Side-chain substitutions in a minibinder against a bacterial transcriptional regulator

The starting design was a helical minibinder of 93 residues, modelled with its second and third helices lying against a bacterial transcriptional regulator.

Target sequence: MRDETKAAAIKRLARIEGQVRGVAKMVDGDRYCIDVVRQVQAIKAALTSLEKVVLDDHLGTCVEHALGSDDLDERREKVEELVAVLGGRKK

Starting binder sequence: GPSPEDAYLMAQGLPTLKQAFDFKLFKLVLNYARRAFKKYKKTKSPKAKADAKDYLELAIEAAEASVYLGDTVHAGEVADGLKELREQLAEVN

Structure prediction before any mutation:
């Protein structure tokens, strides 16, 4: 993982940690249940954004490195890893 | 059924996370396949043939994954690329 991506991911995780603690305080303080649910949805969106950051880094680093190599098994492994995990084409 | 996040993106006319990353992978491999095919056409060496065949097959795999995922946002570009790749692979074989 590149240093700039790591720094961005850690910053996003710190924000998400604060959001989770904030929701815990809302629940403890008996806040309106719909307000709690809205905050949970905001956390889920933030996690999806983090997932995108990590996957973009992997594609631009490890996958591109493997594709540029002379090792045919390495190329195939990285392409199939991403296709299988994200798309589920081969179980 | 799609996750709540996927349903939201689909309602907005956007690709899901999985569709978007598969399309990026397809475009990346397609670029390598095109370069390798040109090198094969120029040199006809055994190494260039092996590289071209490998990248073409990998790009087809990524394109077929996009079709399987039902990515309607990129469907036209994927279909065009798939036709190109299959024609080029047939020429290498």
């Amino acid at each position: 993982m590149r240093d700039e991506t790591k720094a961005a991911a850690i910053k996003r995780l710190a924000r998400i940690e604060g959001q989770v603690r904030g929701v815990a305080k809302m629940v403890d303080g008996d806040r309106y249940c719909i307000d709690v649910v809205r905050q949970v949805q905001a956390i889920k969106a933030a996690l999806t954004s983090l997932e995108k950051v990590v996957l973009d880094d992997h594609l631009g680093t490890c996958v591109e490195h493997a594709l540029g190599s002379d090792d045919l098994d390495e190329r195939r492994e990285k392409v199939e890893e991403l296709v299988a995990v994200l798309g589920g084409r081969k179980k | 059924g799609p996750s709540p996040e996927d349903a939201y993106l689909m309602a907005q006319g956007l690709p899901t996370l999985k569709q978007a990353f598969d399309f990026k992978l397809f475009k990346l491999v397609l670029n390598y396949a095109r370069r390798a095919f040109k090198k094969y056409k120029k040199t006809k060496s055994p190494k260039a043939k092996a590289d071209a065949k490998d990248y073409l097959e990998l790009a087809i795999e990524a394109a077929e994954a996009s079709v399987y995922l039902g990515d309607t946002v990129h469907a036209g570009e994927v279909a065009d690329g798939l036709k190109e790749l299959r024609e080029q692979l047939a020429e290498v074989n």

On the binder's second helix, F21, L25, L28 and V29 covered a hydrophobic strip that included target L55, L59, L67, V79, L82 and L86. The third helix met a more charged surface around target D70, R75, R76 and E80. Nothing was measured in a laboratory: all structures and outcomes were computed. Each mutant was compared with the baseline, meaning the best design up to that point.

K18L, on the second helix, gave a predicted loss. Leucine rested against target L86 as lysine had, but binder L28 lost contact with target E64. The positive charge may have mattered, although the local contacts did not show why.

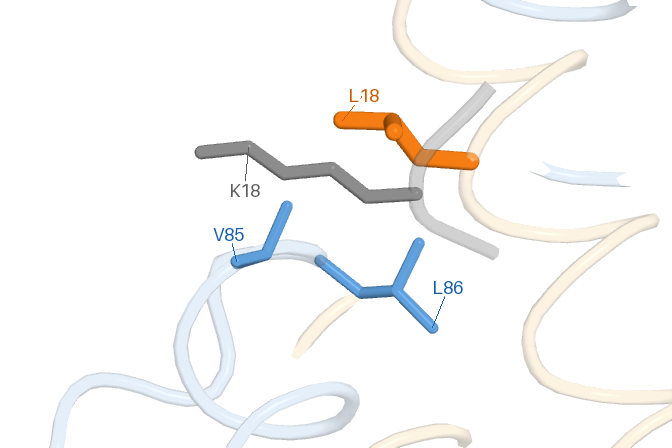
Binder K18L near target V85 and L86, with the old side chain gray, the new one orange and target residues blue. The close-ups each come from a single predicted structure, whose polar contacts are dashed; the text counts only contacts that most of the models share.

Y32R, farther along that helix, brought a large predicted loss. The tyrosine had lain against target L67 and G68, and with arginine the binder could not be placed reliably. A flat ring probably suited this uncharged patch better than a flexible, charged chain.

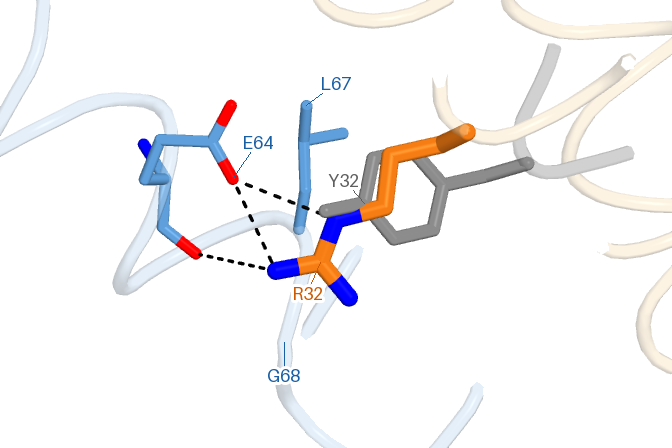
Y32R beside target E64, L67 and G68.

F21V+D54N produced a predicted gain and became the baseline. Valine kept the hydrophobic contacts with target L55 and L86 while shedding the ring's contacts with charged K52 and D56. On the third helix, asparagine stayed against target L72 and replaced a salt bridge to R75 with a hydrogen bond. Elsewhere, binder Y32 gained a hydrogen bond to target E64. Either substitution could have been responsible.

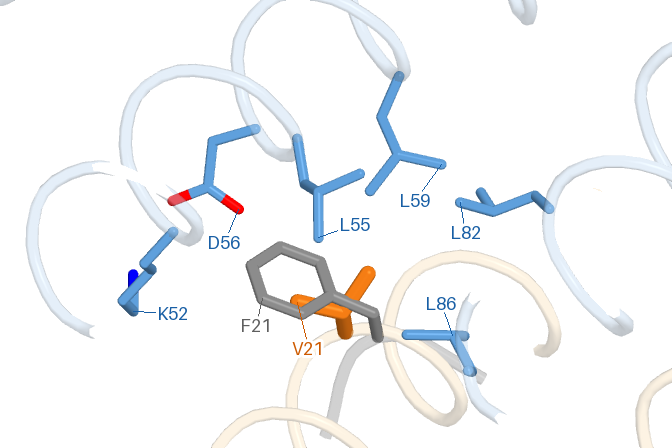
F21V among target K52, L55, D56 and L86.

With Y55I+E64L+L69F came a large predicted loss, and no dependable model of the complex. Binder Y55 had packed against target L67 and R75, hydrogen bonding to R75 and to the L67 backbone. Binder E64 and L69 had made little or no contact, so the tyrosine was the likeliest cause, since an isoleucine side chain cannot form such bonds.

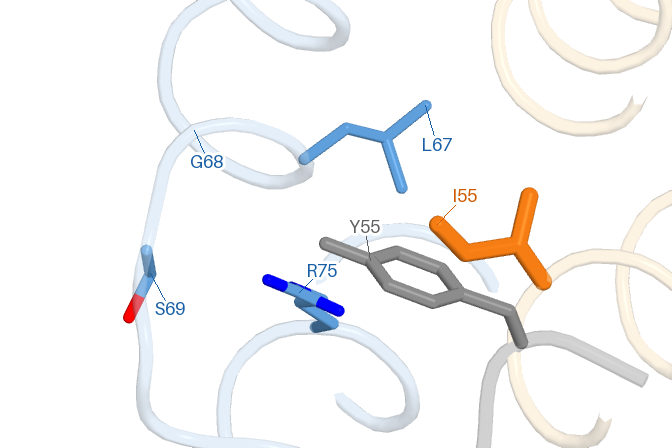
Y55I near target L67, G68 and R75.

L17E caused a large predicted loss and left the binding arrangement uncertain. This second-helix leucine had leaned on target T48, E51 and K52. Glutamate might have paired with that lysine, but lost packing and repulsion from target E51 plausibly counted for more.

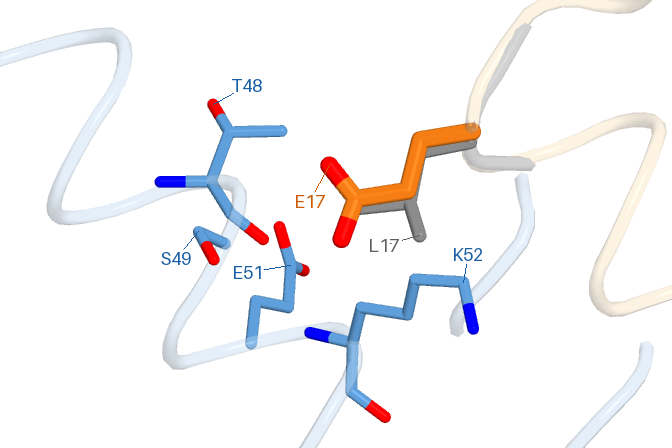
L17E overlaid on the baseline pose, beside target T48, E51 and K52.

The result for K24D was a large predicted loss. From the second helix, lysine had formed a salt bridge with target D56 and touched L59, despite the nearby positive charge of target K52. No trustworthy complex emerged, perhaps because aspartate turned that bridge into a repulsion.

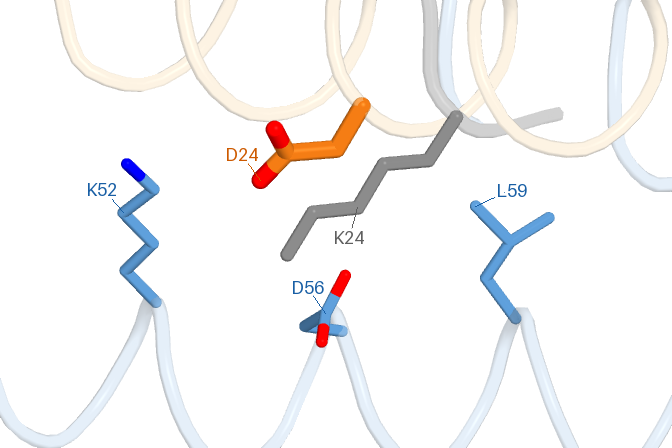
K24D facing target K52, D56 and L59.

L25F+D51L led to a large predicted loss, with no settled placement. Binder L25 had nestled among target L59, V79 and L82, where a ring may have been too bulky. On the third helix, D51 had made a salt bridge to target R75 that leucine could not replace.

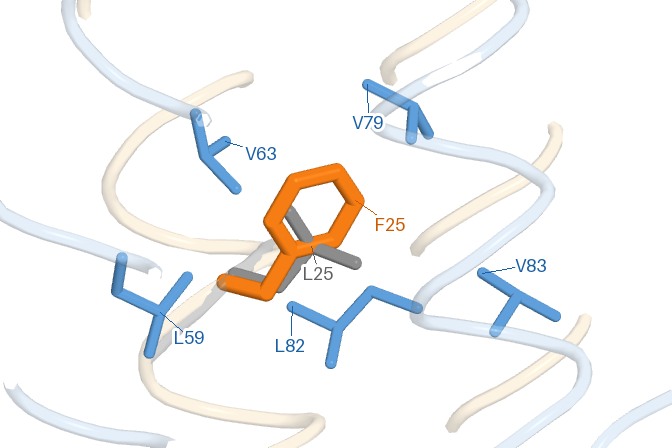
L25F superimposed on the baseline pose, among target L59, V79 and L82.

K24V+L58W+E61R also registered a large predicted loss. Valine removed the charge that paired with target D56, and tryptophan may have crowded the space leucine had filled against target R75, R76 and V79. Arginine could in principle have complemented target E80, but the model was too uncertain to tell.

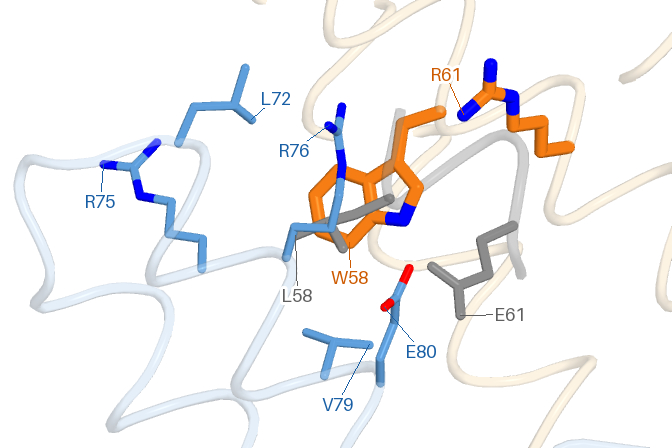
L58W+E61R near target R75, R76, V79 and E80.

For D51L+N54S, the predicted loss was large. Both original residues had engaged target R75, one through a salt bridge and the other through a hydrogen bond. With no reliable structure, this mutant alone could not separate their roles.

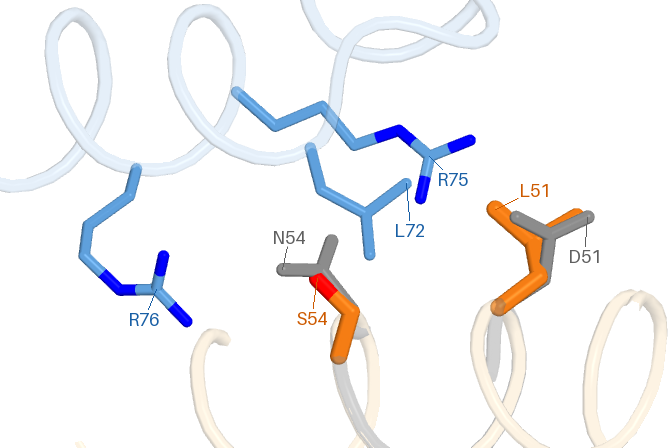
D51L+N54S placed on the baseline pose, beside target L72, R75 and R76.

L25I+A50R ended in a large predicted loss and an unresolved complex. Isoleucine branches closer to the backbone than leucine and may have fitted poorly among target L59, V79 and L82. Alternatively, replacing an alanine that only grazed target L72 may have brought unwelcome bulk and charge toward the target's arginines.

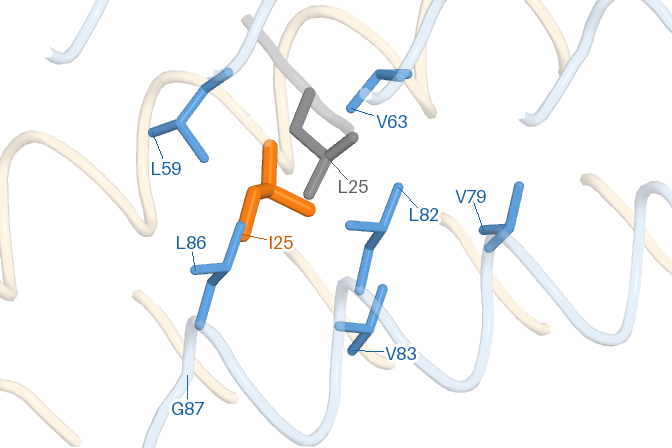
L25I surrounded by target L59, V63, V79 and L82.

K24N+L58V+Y68H showed a large predicted loss. It removed the partner of target D56, shortened the side chain against target V79 and altered the ring beside target G88. No credible placement remained to show which mattered most.

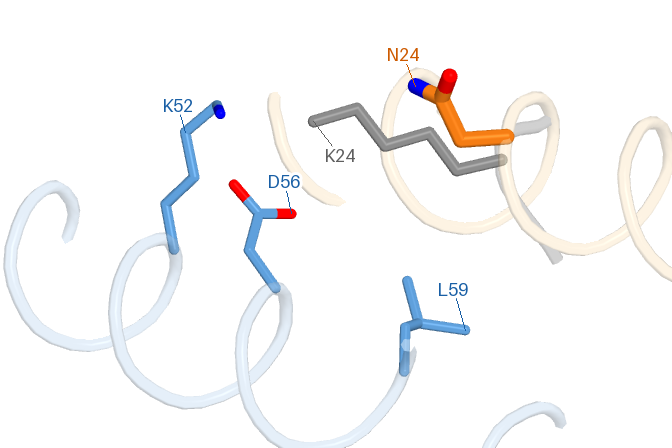
K24N overlaid on the baseline pose, near target K52, D56 and L59.

L28G+Y55D suffered a large predicted loss, and the binder's position became uncertain. Both original side chains had covered target L67, so that leucine probably lost much of its packing. Glycine also tends to destabilize helices, and aspartate lacks tyrosine's reach.

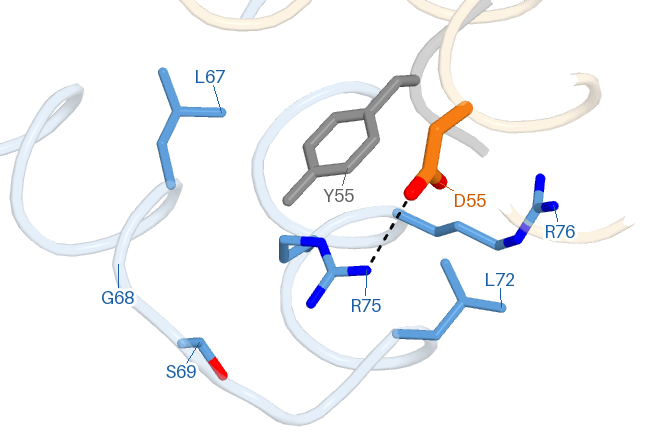
Y55D beside target L67, G68 and R75.

N54S alone delivered a predicted gain and was carried forward. Serine kept the hydrogen bond to target R75 but no longer touched L72. Binder Y68 picked up target G87, while binder Y32 lost its hydrogen bond to target E64, shifts that did not clearly explain the gain. The result did implicate D51L in the earlier loss with D51L+N54S.

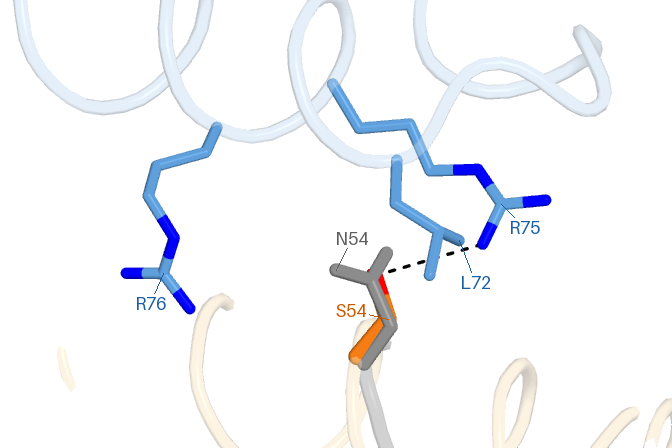
N54S next to target L72, R75 and R76.

D51E+L58F+L69V incurred a large predicted loss, although each substitution preserved charge or hydrophobic character. The original residues had met target R75, V79 and G88, respectively, among others. The new contacts could not be trusted, but the result suggested that length and shape mattered along the third helix.

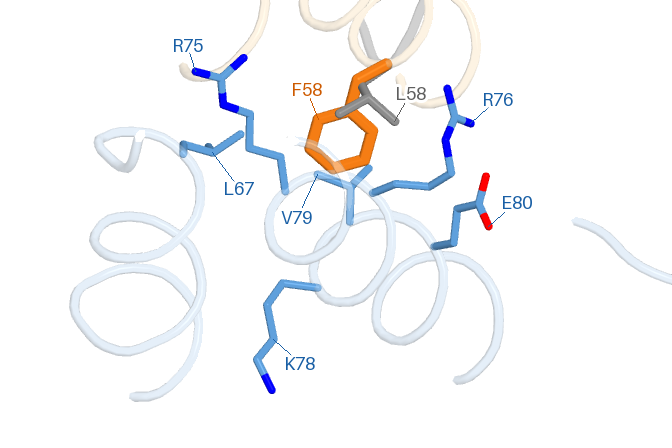
L58F superimposed on the baseline pose, against target R75, R76 and V79.

K18R was predicted to be about neutral and was not kept. Arginine retained the contact with target L86 and added a salt bridge to target E51. Exposed salt bridges often contribute little because water competes for both charges, which may have applied here.

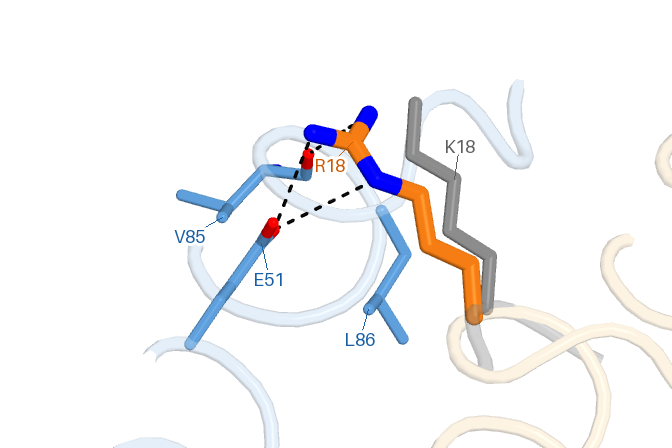
K18R with target E51, V85 and L86.

K24Y resulted in a large predicted loss, without a convincing complex. Tyrosine might have packed against target L59, but it offered no positive charge for target D56. As with K24D, the missing salt bridge was a plausible cause.

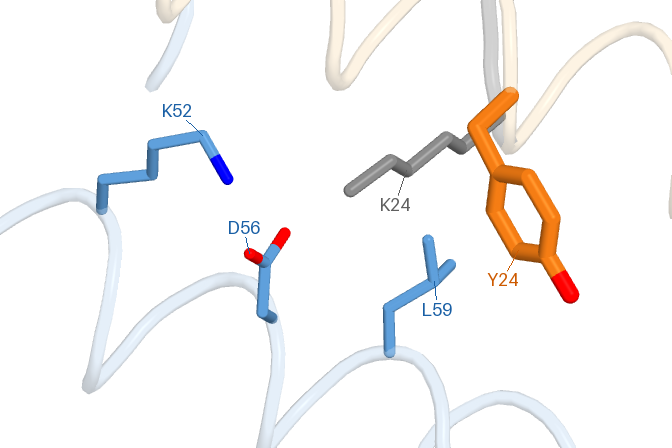
K24Y placed on the baseline pose, facing target K52, D56 and L59.

V21I+D22T+S54N earned a predicted gain and became the baseline. Isoleucine held target L55 and L86 and also reached L59. Threonine made less contact with target L86 than aspartate had, while asparagine regained target L72 and kept the hydrogen bond to R75. Fuller coverage of the hydrophobic strip was a reasonable explanation, though no mutant isolated it.

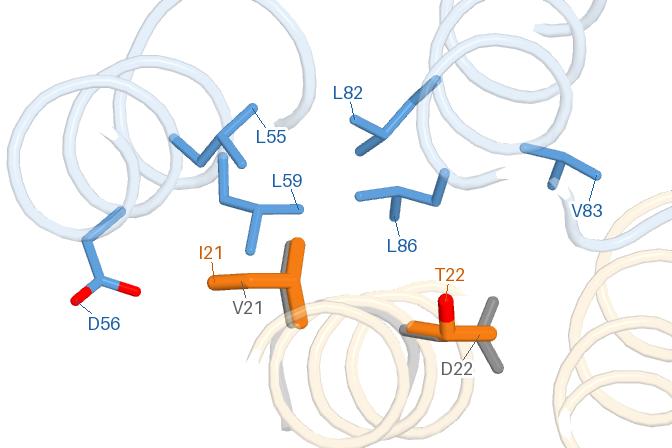
V21I+D22T near target L55, L59 and L86.

N54E+Y55W+E61Y yielded a predicted loss. Glutamate formed a salt bridge with target R76, and the new tyrosine spread over target V79, E80, V83 and R89. Tryptophan still lay against target L67 and R75, but the hydrogen bonds from binder positions 54 and 55 disappeared. So did the salt bridges from binder K47 and D51 to target D70 and R75. The added contacts apparently could not compensate for that polar network.

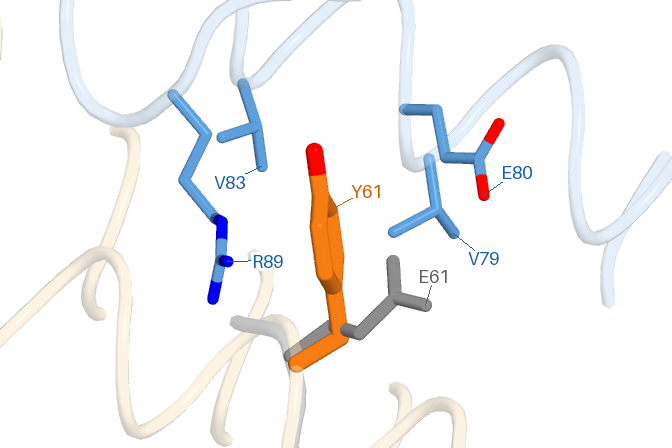
E61Y beside target V79, E80, V83 and R89.

E61I left the prediction essentially unchanged, so the baseline stood. It removed a negative charge close to target E80, but isoleucine only skimmed that residue and its neighbors. Reduced repulsion and reduced packing may have cancelled out.

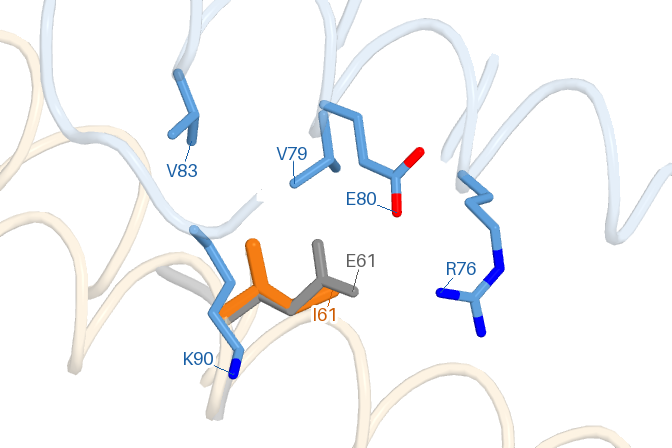
E61I near target R76, V79, E80 and V83.

The best design overall came from V21I+D22T+S54N and differed from the start by F21I+D22T+D54N. It represented a large predicted gain over the start, with a confidently modelled interface.

Final binder sequence: GPSPEDAYLMAQGLPTLKQAITFKLFKLVLNYARRAFKKYKKTKSPKAKADAKNYLELAIEAAEASVYLGDTVHAGEVADGLKELREQLAEVN

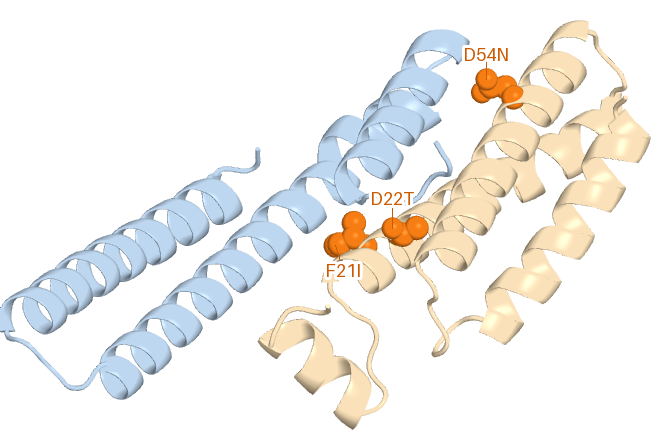
The final complex, with the target pale blue, the binder pale orange and side chains that differ from the start as orange spheres.

Taken together, the predictions favored medium-sized aliphatic side chains at binder positions 17, 21, 25, 28 and 58, with isoleucine at 21 and leucine at the others in the best design, plus Y32 against target L67. Around this core, they favored binder K24 paired with target D56, a positive residue at binder position 18, and a polar network on target R75 made from binder D51, Y55 and a neutral serine or asparagine at 54. Binder position 61 tolerated isoleucine without benefit. The predictions disfavored glutamate at 17, arginine at 32 and replacement of K24. Judging from combined substitutions, they also argued against disturbing D51 or Y55 and against reshaping the leucines at 25 and 58.